# Minibinder variants against 2-C-methyl-D-erythritol 4-phosphate cytidylyltransferase

The target was 2-C-methyl-D-erythritol 4-phosphate cytidylyltransferase.

Target sequence: MHYYAIIVAGGSGKRMQADLPKQFHLLLGKPVMMHTIEAFYHSSYQPEILIVLNTDYISYWKDLCVQHNFFIPHTIIPGGAQRFDSVKNAVQAITNEDSIIAVHDAVRPVIHEELIARCFDEATVKEAVIPVIPSKDSLRKINGSTTVSISRDDILIVQTPQVFKYKVLKKAYNQLYSQLFTDDASVVEHAGYTIFTTQGHASNIKITYIEDLAVASLFLSSKA

Starting binder: MSRRLRRQVEAFAEYFGEPVPDLTLELLKIFTDPNGDLWRAYRIQVDRGAIIRVAILFEPIPR

The predicted pose of the binder on its target:
């Protein structure tokens, strides 16, 4: 059995932006994505690591690895037009059919070993496993120009790593892209597979806003 | 090439299942560690068209 982690970096290279993509921002003196990679590298399953980067940032990332003495071996996969295409490119680079593959957001640097291991453990049996948490806030559904209430008891917030057997993930990413695909689980579910859930962690945040760096820093410091 | 560096090159090749002759090794810098020891840092990589396999390797410089 072989283990892989696909670390998906979102990029804004499609637009002429001055801002650095968030996976490269410093968190406790080190790029966010390096924290993410280190969590998987040091995990008990020791998965082979693939990162997906917009081609515009490959040289920049290599320079960061030099600057930070980042020794961890990894495969660099060029990103595509959509997140779907980026993950597909990485899956196509994996040829070991007897494997379990985690797909994880580069901007989720606060990922606990226990969650990584549990997702791999459960995917060995269940074939498709994702971490979820309940919503802390009330939710509304958009209904034309108004909104309606939604029960929080019926809603789960999706996180990564999302972990799949090779056969499941490979078949799922041979489908045509659909705007209905919101995460890897939606791609796999559309291919006809059941998605199983496991308890996620509130600390496993996606760095979406610059303010999230301070939150992530707090969580990482309390893990030490 | 030192024995330590050769071992690291062979480990990289084995880790990725890549032939050693297809690997490139580029000296990036010489640096001093916190103990005052000098090191060479290399990038090792193999380029397979769109995909790149890469690591940073270290070799001590004798005093």
């Amino acid at each position: 059995m072989h283990y892989y982690a696909i670390i998906v970096a979102g990029g804004s290279g499609k637009r002429m932006q001055a801002d650095l993509p968030k996976q490269f921002h410093l968190l406790l003196g080190k790029p966010v994505m390096m924290h993410t990679i280190e969590a998987f590298y040091h995990s008990s399953y020791q998965p082979e690591i693939l990162i997906v980067l917009n081609t515009d940032y490959i040289s920049y990332w290599k320079d960061l690895c030099v600057q930070h003495n980042f020794f961890i071996p990894h495969t660099i996969i060029p990103g595509g037009a959509q997140r779907f295409d980026s993950v597909k490119n990485a899956v196509q680079a994996i040829t070991n059919e007897d494997s379990i593959i985690a797909v994880h957001d580069a901007v989720r640097p606060v990922i606990h070993e226990e969650l990584i291991a549990r997702c791999f453990d459960e995917a060995t049996v269940k074939e498709a496993v994702i971490p979820v948490i309940p919503s802390k806030d009330s939710l509304r559904k958009i209904n034309g120009s108004t909104t309606v209430s939604i029960s929080r008891d019926d809603i789960l917030i999706v996180q990564t790593p999302q972990v799949f057997k090779y056969k499941v993930l490979k078949k799922a990413y041979n489908q045509l892209y659909s705007q209905l695909f919101t995460d890897d689980a939606s791609v796999v579910e559309h291919a006809g597979y059941t998605i199983f859930t496991t308890q996620g962690h509130a600390s496993n945040i996606k760095i979406t806003y610059i303010e999230d760096l301070a939150v992530a820093s707090l969580f990482l410091s309390s893990k030490a | 090439m030192s024995r330590r560096l050769r071992r690291q090159v062979e480990a990289f090749a084995e880790y990725f299942g890549e032939p050693v002759p297809d690997l490139t090794l580029e000296l990036l810098k010489i640096f001093t560690d916190p103990n005052g020891d000098l090191w060479r840092a290399y990038r090792i990589q193999v380029d397979r068209g769109a995909i790149i396999r890469v690591a940073i390797l270290f070799e001590p410089i004798p005093r």

All structures here were computer models, and every effect on binding was predicted from them rather than measured.

## Helix 1 and the face of the sheet

The first mutant carried F16→S in binder helix 1, where the phenylalanine had rested against target E48, P73 and H74. It ranked far lower than the starting design, which served as the baseline. No reliable binding pose emerged, probably because a small polar serine could not cover the surface that the ring had buried.

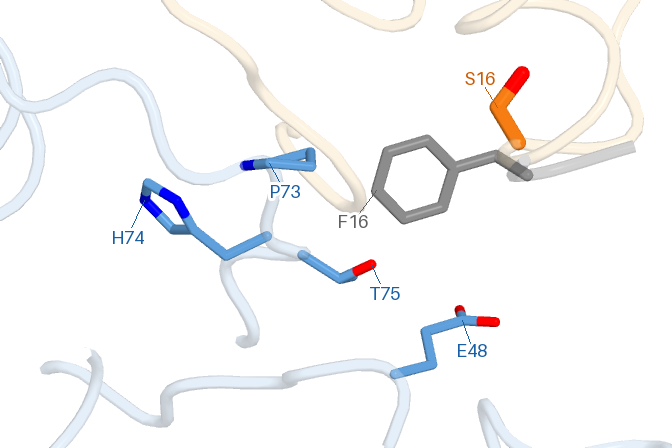
F16→S overlaid on the baseline pose, with the old side chain in gray, the new one in orange and target E48, P73, H74 and T75 in blue. Only one of the repeated predictions is pictured each time, with dashes for its possible hydrogen bonds; the description keeps to bonds found in a majority of the models.

In binder strand 3, R53→W replaced an arginine that lay against target T75. This was predicted to destabilize the complex severely. The binder's placement became uncertain, and one possible reason is that a rigid indole could not follow the path of the flexible arginine.

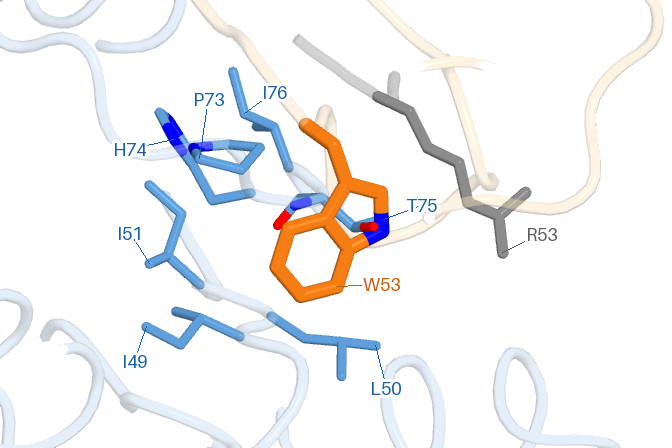
R53→W superimposed on the baseline pose, near target I49, H74, T75 and I76.

K29→M changed a lysine in binder strand 1 that touched target V66 and hydrogen-bonded to both the V66 backbone and N69. The mutant ranked lower and could not be positioned with confidence. Methionine has a similar reach but no amino group, so the loss of those hydrogen bonds was the likely cost.

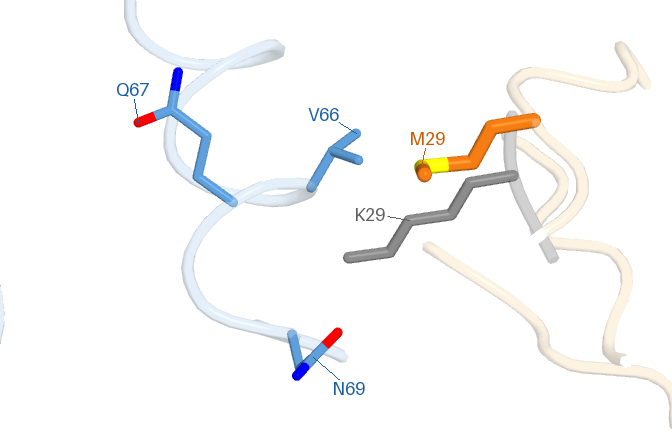
K29→M beside target V66, Q67 and N69.

On binder strand 2, R43→E reversed the charge of a residue that leaned on target K62. The replacement was predicted to be harmless, with no real gain, and R43 was kept. The glutamate stayed against K62 and formed a salt bridge with it. Binder Y15 also gained a hydrogen bond to the target P47 backbone, and binder A41 met target V66. However, binder L28 lost its contact with V66, and binder K29 lost its bond to that residue's backbone, so gains and losses may have cancelled.

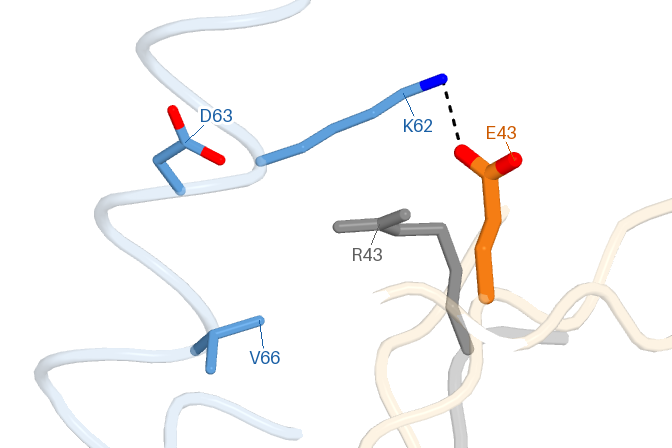
R43→E with target K62, D63 and V66.

R53→M put a flexible, uncharged chain in place of the binder arginine next to target T75. It ranked far below the baseline. With no dependable pose to inspect, the tentative reading was that length and flexibility could not substitute for arginine's charged tip.

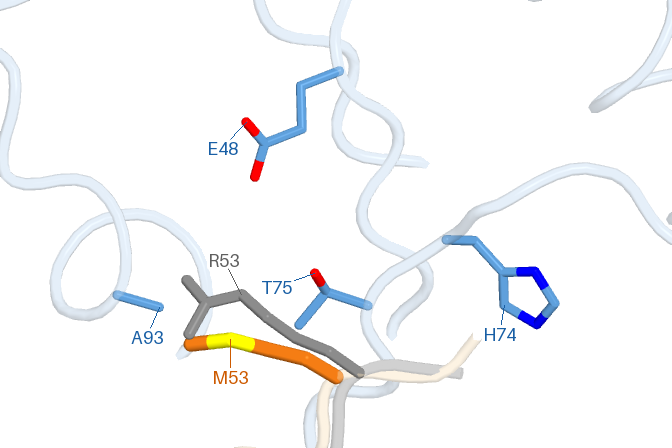
R53→M among target E48, H74, T75 and A93.

At the same contact with target T75, R53→L introduced a shorter, branched side chain. It was predicted to be very harmful, and the binding mode was left unresolved. Tryptophan, methionine and leucine differ in shape but all lack positive charge, which may have mattered with the acidic target E48 nearby.

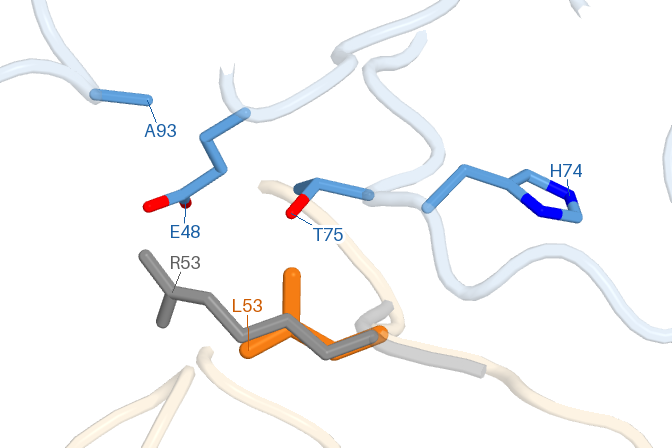
R53→L laid over the baseline pose, with target E48, H74, T75 and A93.

R43→K kept the positive charge on the binder residue adjoining target K62. This mutant ranked much lower and had no well-defined docking position. Lysine may have retained the repulsion from K62 while giving up arginine's broad hydrogen-bonding group, whereas glutamate had offered an attraction in exchange. The contacts could not confirm this.

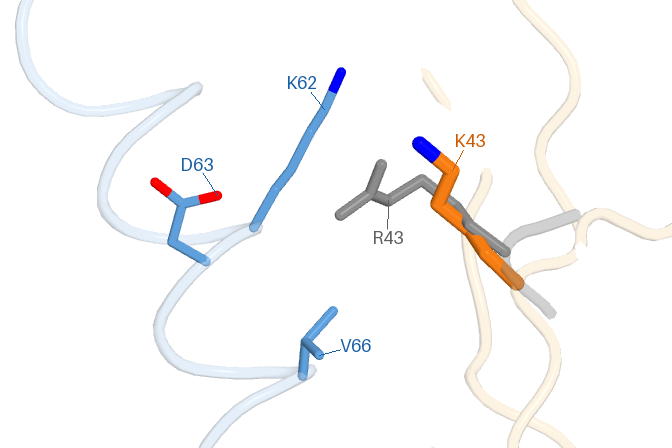
R43→K near target K62, D63 and V66.

In binder strand 1, L28→F enlarged a side chain that sat against target V66. The replacement was predicted to destabilize the complex. No convincing arrangement of the partners was found, perhaps because the ring was too bulky to lie beside the target helix.

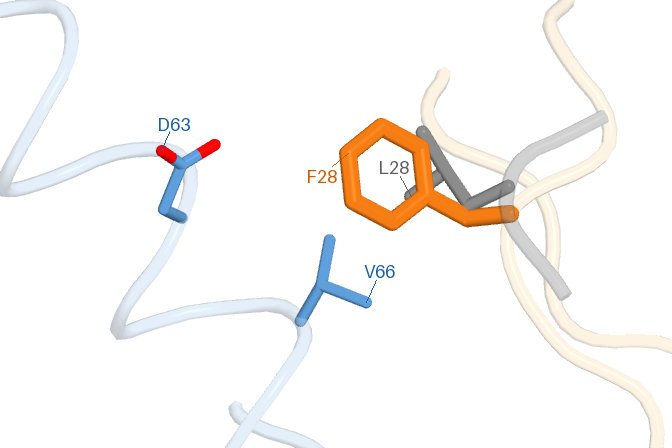
L28→F next to target D63 and V66.

Y15→E exchanged a tyrosine in binder helix 1 that covered target E48 and P73. The prediction was that this would be strongly harmful. The pose became unreliable, plausibly because the replacement removed a ring from the proline and brought a negative charge toward E48.

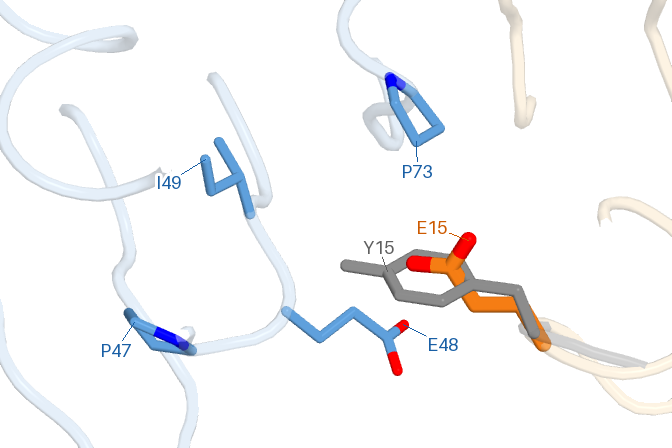
Y15→E mapped onto the baseline pose, with target P47, E48, I49 and P73.

## Strand 3 and the loop leading into it

A55→L added bulk in binder strand 3, where alanine touched target P73. It ranked lower than the baseline, still the starting design, and gave no trustworthy pose. The neighboring binder V54 was hydrogen-bonded backbone to backbone with target H74, and such close pairing probably left little room for leucine.

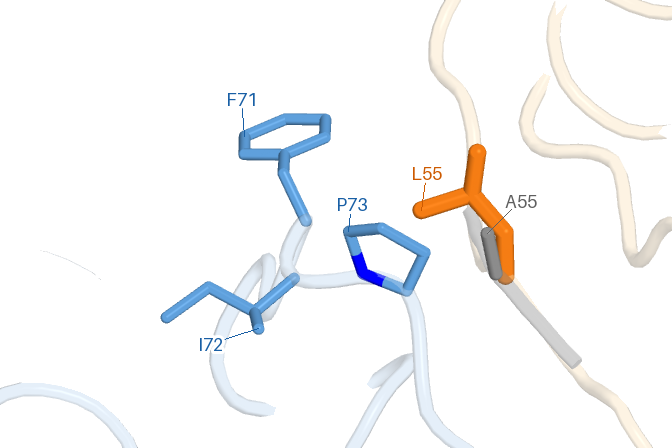
A55→L facing target F71, I72 and P73.

In the binder loop just before that strand, I51→M replaced an isoleucine in contact with target I77. This was predicted to stabilize the complex substantially, and the mutant became the baseline. The methionine lay against target T75 instead. Its unbranched, flexible chain may have fitted the target strand more comfortably, although the change of partner alone did not explain so large a gain.

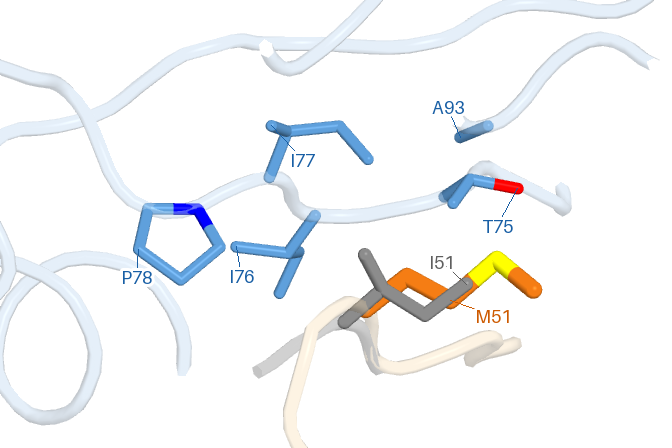
I51→M alongside target T75, I76, I77 and P78.

With M51 in place, A55→L was tried again at the binder alanine touching target P73. The mutant ranked far below the new baseline. Once more the binder could not be placed reliably, suggesting that space near P73 was tight with either loop residue.

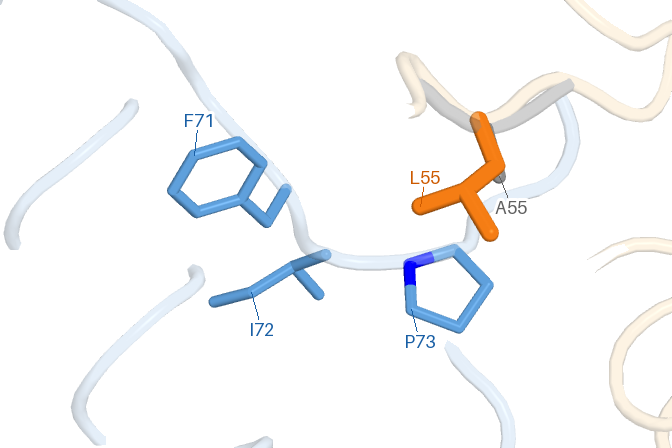
A55→L in the M51 binder, with target F71, I72 and P73.

I52→T altered a residue in binder strand 3 that contacted target K62 and shared a backbone hydrogen bond with target I76. It ranked about level with the baseline and was not carried forward. Threonine kept the backbone bond but lost the K62 contact, while binder A50 and M51 picked up contacts with target P78 and I77, respectively. Both isoleucine and threonine are β-branched and suit strands, so preserving the pairing may have been what counted.

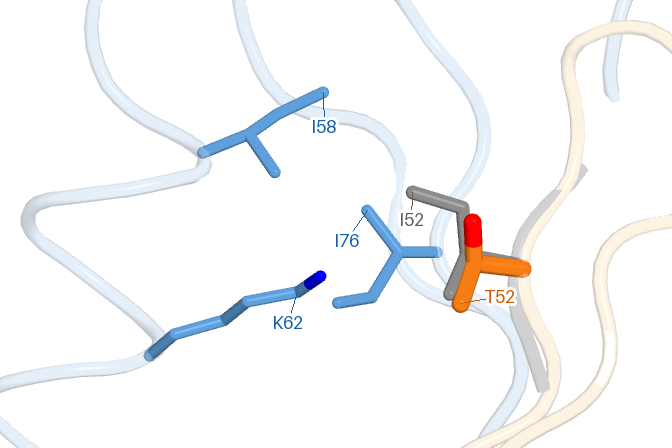
I52→T with target I58, K62 and I76.

Further along the binder strand, V54→F replaced a valine that nestled against target H74 and I76 and paired with the H74 backbone. It was predicted to destabilize the complex greatly. The phenylalanine kept those interactions and also reached target K62 and C65, but binder R43 lost its packing against K62 and its hydrogen bond to that residue's backbone. The ring may have displaced an interaction on which this baseline depended.

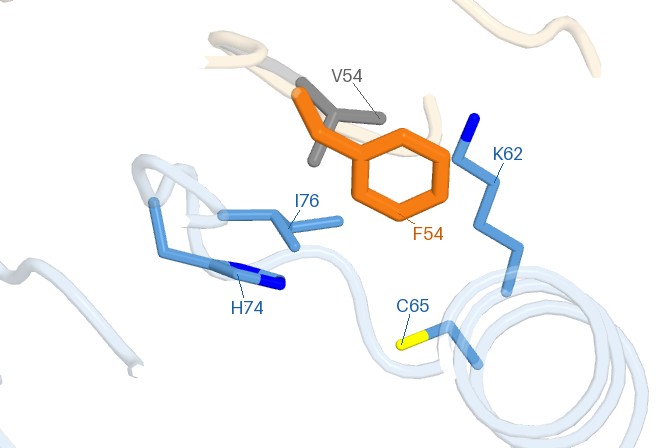
V54→F among target K62, C65, H74 and I76.

## Strands 1 and 3 against the target helix

L28→A trimmed the leucine in binder strand 1 that met target V66. The replacement was predicted to be helpful, and it joined M51 in the baseline. Alanine still touched V66, while binder F31 gained a contact with target N69 and binder R43 formed a salt bridge with target D63. Taken with the lower rank of phenylalanine here, this suggested that a small side chain let the sheet settle better against the helix.

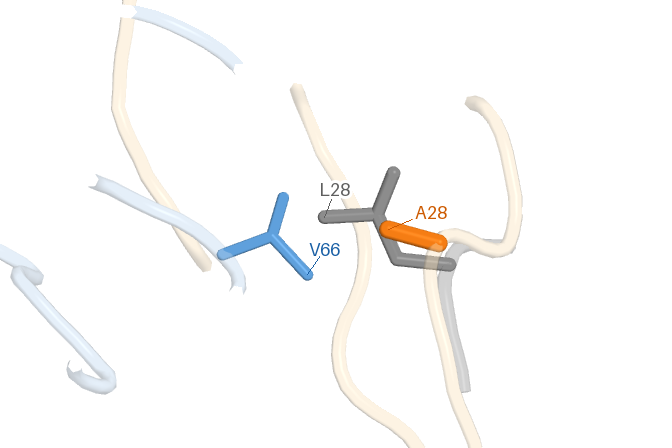
L28→A opposite target V66.

In binder strand 3, I56→W put a large ring where isoleucine had contacted target C65, V66 and F70. The mutant ranked far lower. Tryptophan kept C65 but traded the others for target F71, I72 and H74. Binder F31 and A41 also met F71, and binder R53 hydrogen-bonded to target T75. Meanwhile, binder A28 left target V66, F31 left target N69, and binder R43 lost its bond to the target K62 backbone. The indole seemed to have shifted the sheet away from the helix, at a cost the new contacts did not repay.

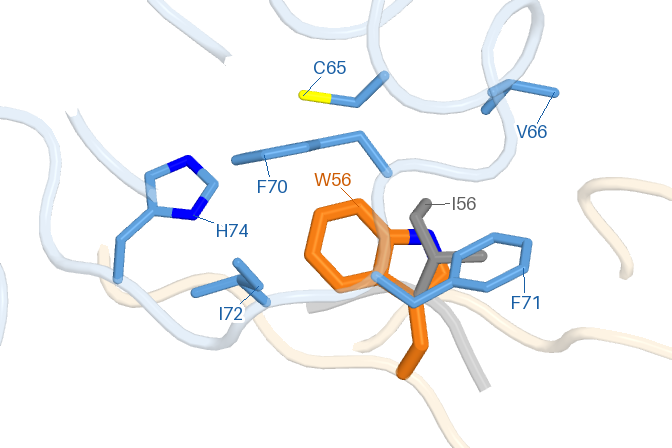
I56→W with target C65, V66, F70, F71, I72 and H74.

V54→F was then made in the binder carrying both A28 and M51, again replacing the valine against target H74 and I76. Here it was predicted to be harmless but no improvement, so valine stayed. As before, the ring kept the valine's interactions and added target K62 and C65, while binder R43 lost its hold on K62. This time R43 gained a contact with target V66, and binder R53 hydrogen-bonded to target T75. The smaller residue at binder position 28 may have left R43 somewhere else to go, which would explain why the same replacement fared so differently in the two backgrounds.

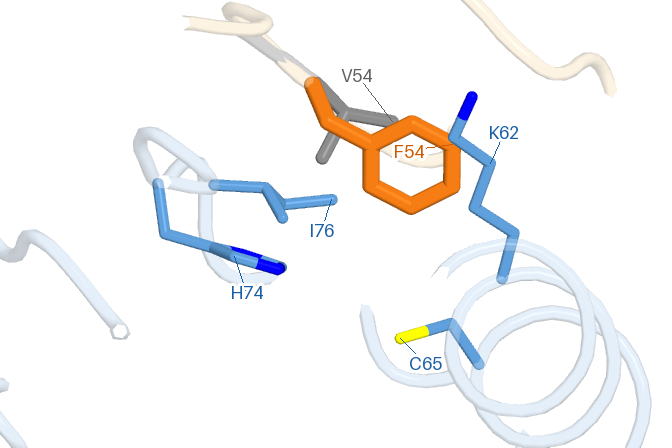
V54→F in the A28 and M51 binder, with target K62, C65, H74 and I76.

## The interface as a whole

The best design combined I51→M with L28→A. It ranked far higher than the start, and its interface was modelled with confidence.

Final binder: MSRRLRRQVEAFAEYFGEPVPDLTLELAKIFTDPNGDLWRAYRIQVDRGAMIRVAILFEPIPR

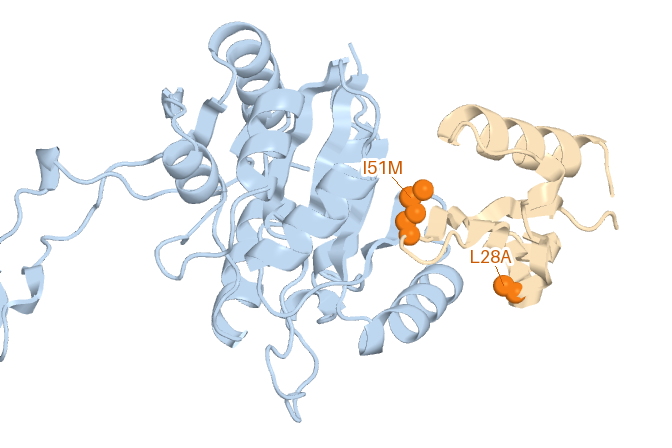
The final complex, with the target in pale blue, the binder in pale orange and the side chains from L28→A and I51→M as orange spheres.

The predictions favored a binder that paired strand 3 with the target's strand, through backbone hydrogen bonds from binder positions 52 and 54 to target I76 and H74. Along this stretch of the binder, they preferred methionine to isoleucine at 51, a small alanine at 55, and isoleucine to tryptophan at 56. Arginine at 53, which formed a salt bridge with target E48 in the final model, ranked far above every hydrophobic substitute tried. Position 52 accepted threonine, while 54 tolerated phenylalanine only with alanine at 28.

On either side of that strand, the models favored the binder's aromatic Y15 and F16 over target E48 and P73, a small residue at binder position 28 against target V66, and binder K29 donating hydrogen bonds to target N69 and the V66 backbone. Binder position 43 did comparably with arginine or glutamate in the starting background, but poorly with lysine. The main changes to avoid, by these predictions, were removing the helix 1 rings, making 29 or 53 hydrophobic, and adding bulk at 28, 55 or 56.